The target is a flavodoxin-like domain-containing protein from Erysipelotrichales. Its binding site comprises the edge of a β-strand, the flanking helices and neighbouring loops.

Target sequence: MRVQVVYTTHCKEAKLLAEDMARYARTYAKPMTDFNFHEEIDLLVIGFEEYPCLKDKELEEFICKLSRQYIRNVALFNLFCLKNKQMDQIIELCQKQDLPLMRETYSCKKGLLSKCVLSDDIISDGRTYIEDMVNVCNHYY

Starting minibinder, 85 residues: QEVYMNYSTYRKLVREAQEKYGENYDYRFLLQDSNGKYYPILGEPYDREFNSKDEAIEYYEKEGFEFLEQVEEENRTYLIFKKKK

Computed backbone of the complex, before any changes:
């Protein structure tokens, strides 16, 4: 089974969590700018962060280039500050793009004063999340 | 459809079931959508769906699970099953 983890390029916490998840799942994480849109992938895990003052065009443009022709399953995780409106918007975009989105999403609330540091609980839950997503994909394929 | 959920909510459901019914079981949860259909939590996007509670119970009993209860939480309906590890 081929698993790949990607993250929004300017998102420091999403990068850290993506890299830890990927290491745990014995794969690697890369920024969205390095993604090969024609590579066949069984599970694509997409990580991003909420930026209250800015819209993330990189993430939206990335998702709009994806196709179920190459991607068998998509899983989403994010880190949010106050209200998790971004995840709902990205789920809707994935649905409009007809992507095979896993029903479980992993959303972590980050502290307003916390920067570039992930709690042990966030890391631990991220590891069980990607393990569960991998196990679901292996069980049914 | 309203079958998407936060992974943290799933982990909470597992923990609560383990506290109530024991830790040495495999648990399965089904989420009811707004149309009354039931979907497995931790299923791939095109996984099995059930048109009724009785249909779901019949399926999981054949797979060796015991139906435990239906629970209402956070304006959502869940079916809970367990099987010995």
């Amino acid at each position: 089974m081929r698993v790949q983890v990607v993250y929004t390029t300017h998102c420091k916490e999403a990068k850290l969590l993506a890299e830890d998840m990927a290491r745990y799942a014995r794969t690697y994480a890369k920024p969205m700018t390095d993604f090969n849109f024609h590579e066949e992938i069984d599970l694509l895990v997409i990580g991003f962060e909420e930026y209250p003052c800015l819209k993330d065009k990189e993430l939206e443009e990335f998702i709009c280039k994806l196709s179920r022709q190459y991607i068998r399953n998509v899983a989403l995780f994010n880190l949010f500050c106050l209200k998790n409106k971004q995840m709902d918007q990205i789920i809707e975009l994935c649905q409009k793009q007809d992507l095979p989105l896993m029903r479980e999403t992993y959303s972590c609330k980050k502290g307003l004063l916390s920067k570039c540091v992930l709690s042990d609980d966030i890391i631990s839950d991220g590891r069980t999340y990607i393990e569960d997503m991998v196990n679901v994909c292996n069980h049914y394929y | 459809q309203e079958v998407y959920m936060n992974y943290s909510t799933y982990r909470k459901l597992v923990r609560e079931a383990q506290e109530k019914y024991g830790e040495n079981y495999d648990y399965r949860f089904l989420l009811q959508d707004s149309n009354g259909k039931y979907y497995p939590i931790l299923g791939e996007p095109y996984d099995r769906e059930f048109n009724s509670k009785d249909e779901a119970i019949e399926y999981y009993e054949k797979e060796g699970f015991e139906f435990l209860e239906q629970v209402e939480e956070e304006n959502r309906t869940y079916l809970i099953f367990k099987k010995k590890k």

Initially, the backbone of binder M5 and Y7 pairs with the target at R103 and T105, while the binder loop carrying I41 and L42 rests against target E104. All structures and effects on binding described here are computed estimates, untested by experiment. Each variant is made from the working design, the best so far, and compared with it.

## Y46Q

Binder Y46 lies in a loop, without steady target contact. Replacing it with glutamine leaves predicted affinity about the same, and tyrosine stays. Q46 only grazes target R72, so neither side chain appears to contribute much in this pose.

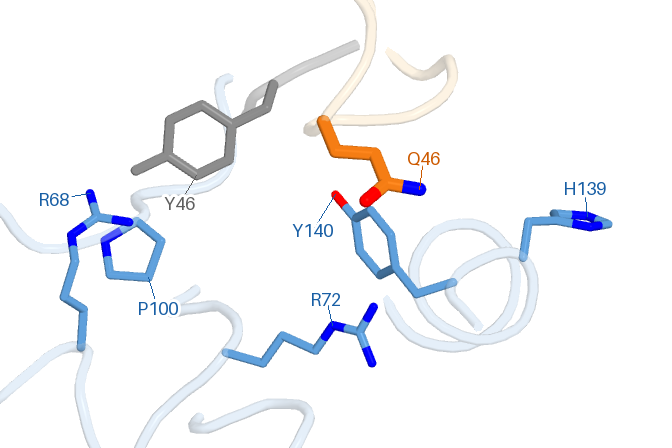
Y46Q near target R72, P100 and Y140, with the old side chain gray, the new one orange and target residues blue. Only one of the repeated predictions is pictured each time, with dashes for its possible hydrogen bonds; the text goes by what most predictions agree on, which may be fewer bonds.

## Y7Q and E44V

Y7, in the binder's first helix, lies against target Y106, T128, Y129 and D132, hydrogen bonding to T128 and D132; loop residue E44 brushes target Y140. Together, Y7Q and E44V are expected to reduce affinity greatly and are discarded. No reliable pose emerges. Losing the well-packed ring is a plausible cause, but the two effects cannot be separated.

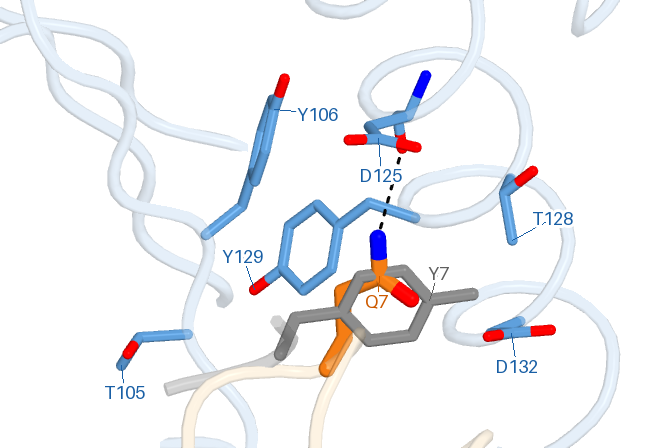
Y7Q beside target Y106, T128, Y129 and D132.

## N6L

Binder loop residue N6 lightly touches target T105 and S107. With leucine here, the modelled interaction gets stronger, and N6L enters the working design. L6 makes the same marginal contacts, while binder Y46 now meets target P100. The local contacts do not explain the gain.

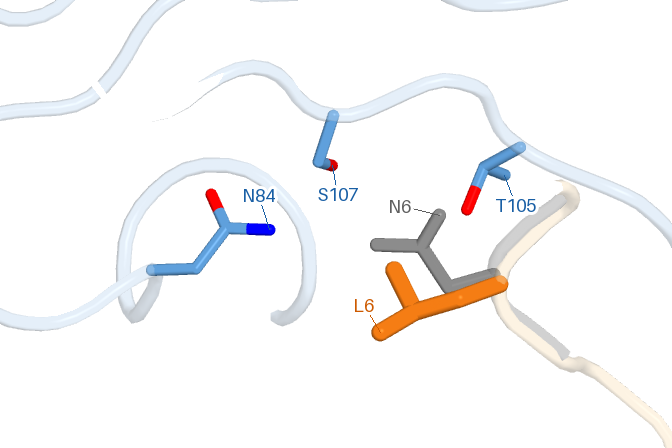
N6L beside target N84, T105 and S107.

## M5K

Lysine replaces binder M5, whose loop backbone pairs with target R103 and T105. The variant is predicted to bind far more weakly, so methionine remains. The complex cannot be modelled with confidence; a positive charge near target R103 may disturb the pairing.

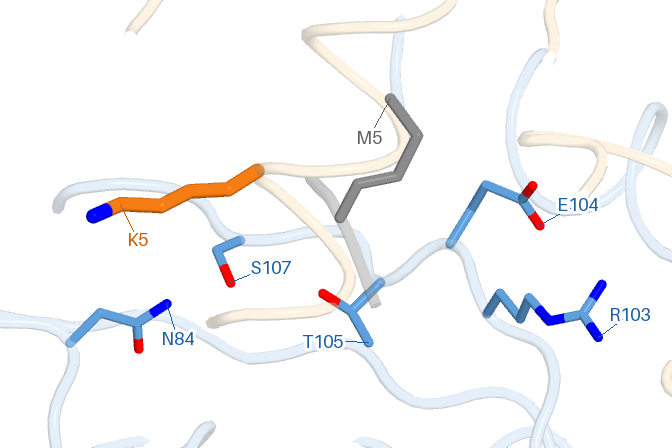
M5K laid onto the earlier pose, near target R103, E104 and T105.

## L42M and E44P

In the binder loop, L42 contacts target E104, D132 and V136, and E44 now rests on target Y140 and Y141. Introducing methionine and proline, respectively, is expected to enhance affinity, and both are carried forward. M42 also reaches target M133, P44 retains Y140, and binder Y46 gains contact with target M102 and a backbone hydrogen bond to R103. Proline's restricted backbone may organize the loop, though this variant alone cannot apportion credit.

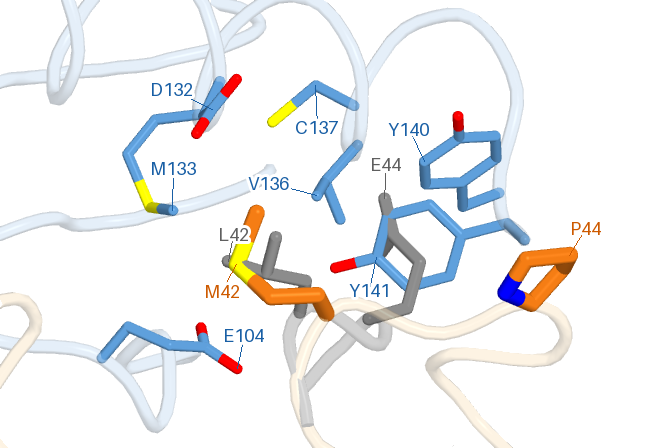
L42M and E44P with target E104, M133, V136 and Y140.

## L6Q

Glutamine replaces binder L6, which skims target T105 and S107. Predicted binding is essentially unchanged, and leucine is retained. Q6 hydrogen bonds to both residues, but these bonds may merely repay the cost of taking polar groups out of water.

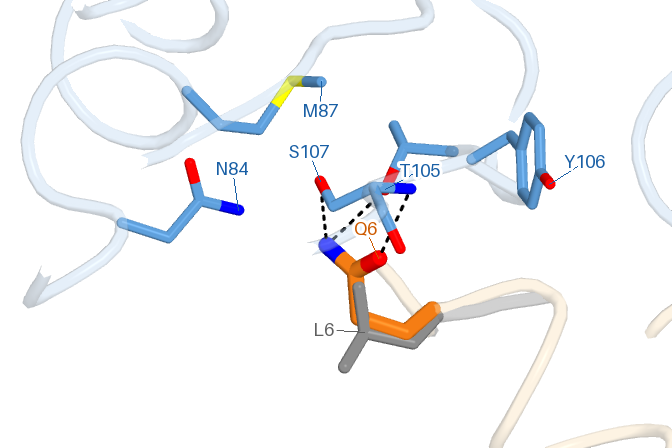
L6Q beside target T105, Y106 and S107.

## Y7I

Isoleucine takes the place of binder Y7, which sits against target T128 and Y129 and hydrogen bonds to D132. The modelled interaction gets much weaker, and the substitution is rejected. No dependable pose results. A β-branched aliphatic side chain probably cannot reproduce the ring's flat packing, and it offers D132 no hydrogen bond.

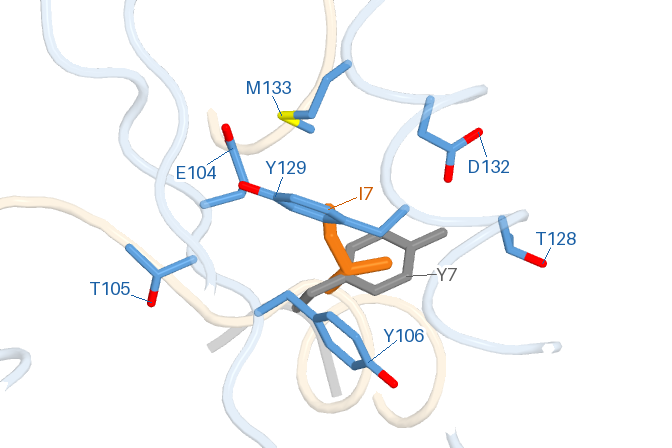
Y7I laid onto the earlier pose, among target T128, Y129 and D132.

## V14L

V14, in the binder's first helix, has no persistent target contact. The leucine variant is predicted to bind more tightly and becomes the working design. L14 also stays clear of the target, but binder M5 gains a backbone hydrogen bond to target T105 and binder R11 a salt bridge to target D132, while binder Y4 loses its hydrogen bond to target Q95. The benefit is presumably indirect, perhaps through packing within the binder.

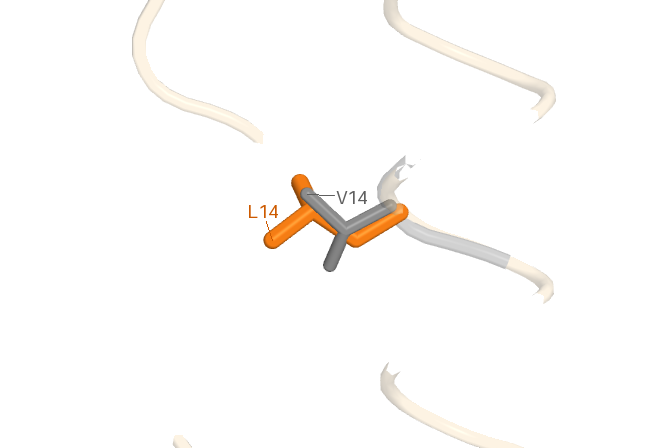
V14L, with no target residue close enough to be drawn.

## E2G and Y39F

Binder E2 is a loop residue without a steady partner, and Y39, in the second strand, leans on target R103. Combining E2G with Y39F weakens the modelled interaction, so neither is kept. G2 grazes target Q95 and F39 still meets R103, but binder Y46 loses its contact with target M102 and its hydrogen bonds to R103. Either substitution could underlie this apparent loosening of the loop.

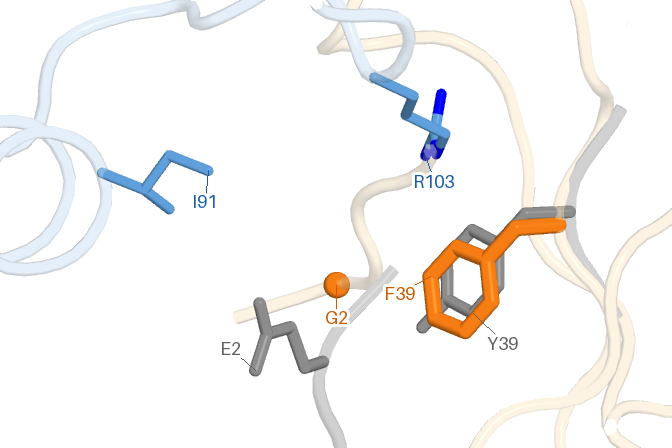
Y39F and E2G with target I91 and R103.

## Y4Q

Binder loop residue Y4 spreads across target I91, Q95 and L101 through R103. Glutamine makes little difference to expected affinity and is not adopted. Q4 hydrogen bonds to Q95 and the backbone of L101 and M102, which may offset the loss of the ring and of binder R11's salt bridge.

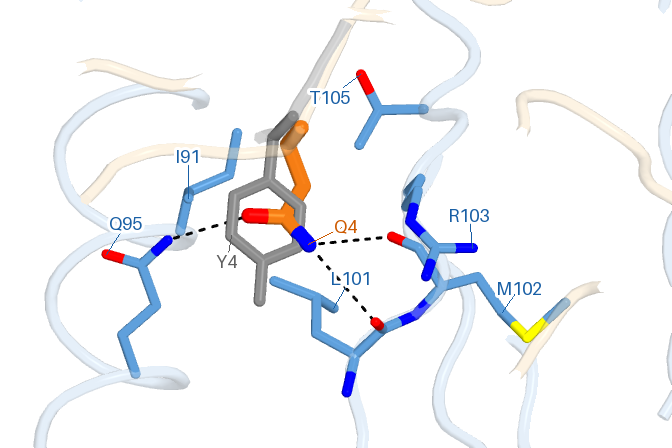
Y4Q among target I91, Q95, L101 and M102.

## R11K

Lysine replaces binder R11, a helix residue salt-bridged to target D132. The variant is predicted to bind about equally well, and arginine stays. K11 pairs with target D125 instead, suggesting that either carboxylate can accommodate a flexible cation.

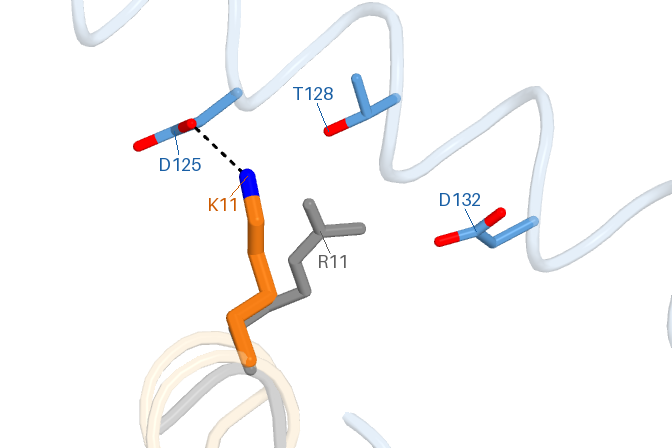
R11K facing target D125, T128 and D132.

## E2Y and Y46F

Binder E2 remains unengaged, whereas Y46 now contacts target M102, R103, E104, V136, Y140 and Y141, with side-chain hydrogen bonds to E104 and the R103 backbone. E2Y and Y46F together are expected to reduce affinity and are dropped. Y2 brushes target Q95, and F46 relocates to target R68, L99 and P100. The missing hydroxyl probably anchored the ring, although E2Y may also contribute.

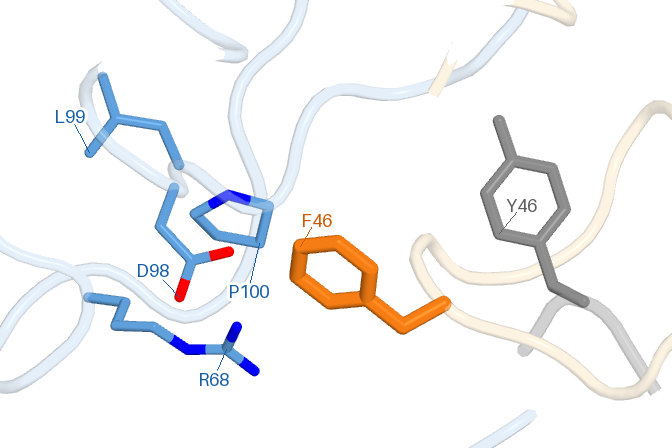
Y46F near target R68, L99 and P100, with the old binder laid onto the new pose.

## Q1G and E2G

Glycines replace the binder's N-terminal Q1 and E2, neither of which steadily contacts the target. Predicted affinity holds about level, and the working design stands. G1 remains free and G2 just reaches target Q95, so both original side chains seem dispensable. This points to Y39F as the likelier cause of the earlier loss alongside E2G.

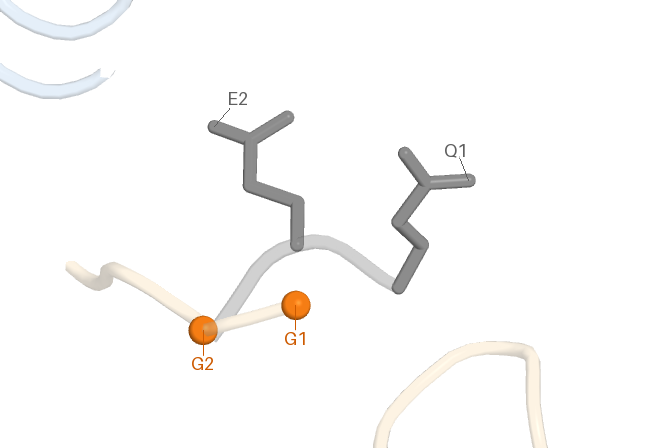
Q1G and E2G, with the old binder laid onto the new pose and no target residue near enough to draw.

## D47A

Binder loop residue D47 rests against target Y141. When it is shortened to alanine, the modelled interaction gets weaker, so aspartate is kept. A47 has no lasting target contact, and binder M5, P40 and Y46 lose interactions as P44 and P45 gain others. Aspartate may therefore help position the whole loop.

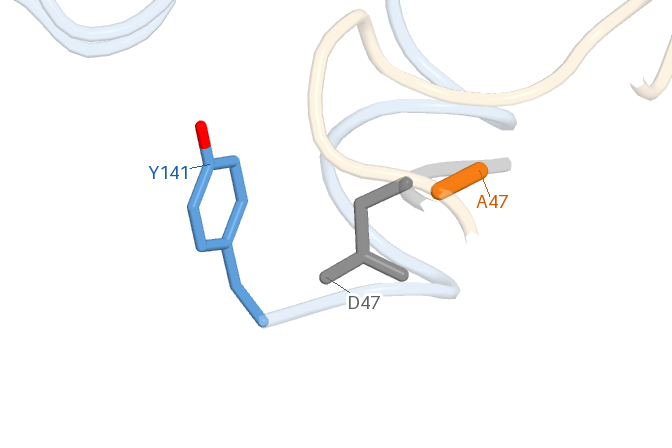
D47A beside target Y141.

## P44D

Aspartate replaces binder P44, which lies against target Y140. This variant is predicted to bind more weakly and is set aside. D44 keeps that contact and adds a backbone hydrogen bond to Y140, yet binder Y46 loses its packing against target E104 and its bond to the R103 backbone. Proline's hold on loop shape seems to outweigh the added bond.

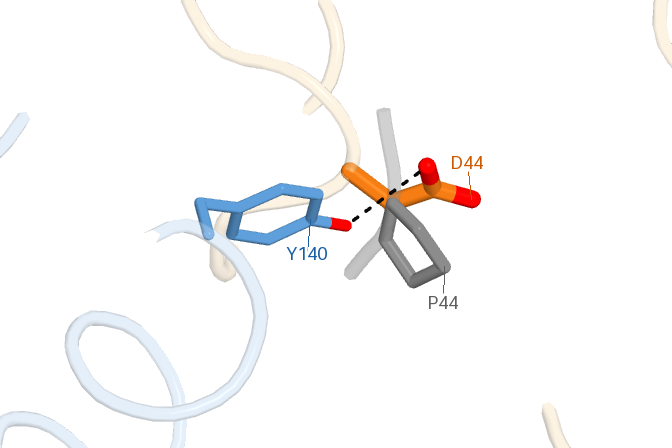
P44D beside target Y140.

## Y7H

Binder Y7, set against target Y106, T128, Y129 and D132, becomes histidine. Expected affinity is about the same, and tyrosine remains. H7 gives up Y106 but preserves the other contacts, including backbone pairing with target T105 and the hydrogen bond to D132. Unlike isoleucine or glutamine, histidine combines a flat ring with a hydrogen-bond donor, which is likely what this position needs.

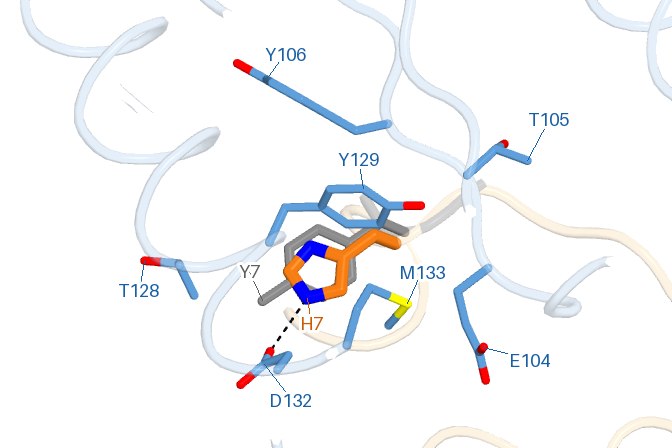
Y7H among target T105, T128, Y129 and D132.

## M42L

Binder M42, which touches target E104, D132, M133 and V136, reverts to leucine. The modelled interaction is comparable in strength, and methionine stays. L42 retains all but V136, so either hydrophobic side chain appears adequate. By inference, E44P supplies more of the earlier joint gain.

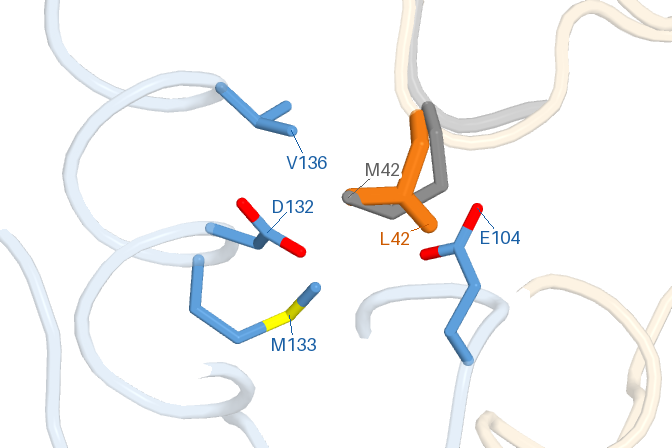
M42L with target E104, D132, M133 and V136.

## Y46I and D47N

Binder Y46 bridges the target segments around R103 and Y140, and D47 adjoins target Y141. Changing them to isoleucine and asparagine is expected to reduce affinity, and the pair is not retained. I46 only skims Y141, N47 finds no steady partner, and binder V3 and Y39 release target R103. Losing the tyrosine's network is a likely cause, but D47N may share responsibility.

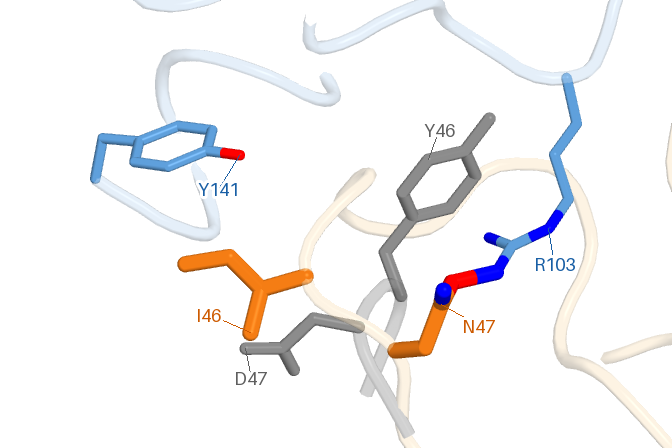
Y46I and D47N near target R103 and Y141, with the old binder laid onto the new pose.

## The final design and the target's preferences

The best design overall carries N6L, V14L, L42M and E44P. It is predicted to bind far more tightly than the starting design, through a confidently modelled interface.

Final sequence: QEVYMLYSTYRKLLREAQEKYGENYDYRFLLQDSNGKYYPIMGPPYDREFNSKDEAIEYYEKEGFEFLEQVEEENRTYLIFKKKK

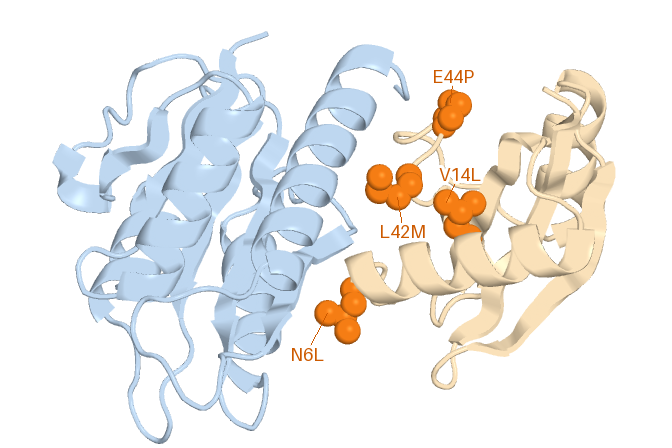
The final complex, with the target pale blue, the binder pale orange and side chains that differ from the start as orange spheres.

The predictions favor a binder that pairs its backbone at positions 5 and 7 with target R103 and T105, supported by aromatic anchors. Binder position 7 suits a ring that can hydrogen bond to target D132, either tyrosine or histidine. Once the loop is seated, position 46 appears to prefer tyrosine, whose hydroxyl engages target R103 and E104.

Around these anchors, the models favor binder P44 and D47, methionine or leucine at 42, leucine at 14 away from the interface, and probably tyrosine at 39. There is more latitude at binder position 4 (tyrosine or glutamine), 6 (leucine or glutamine), 11 (arginine or lysine) and the N terminus.

The predictions argue most strongly against lysine at binder position 5 and isoleucine at 7, and also against substitutions that dislodge Y46. Extra hydrogen bonds alone do not ensure tighter predicted binding; keeping the anchors in place appears to matter more.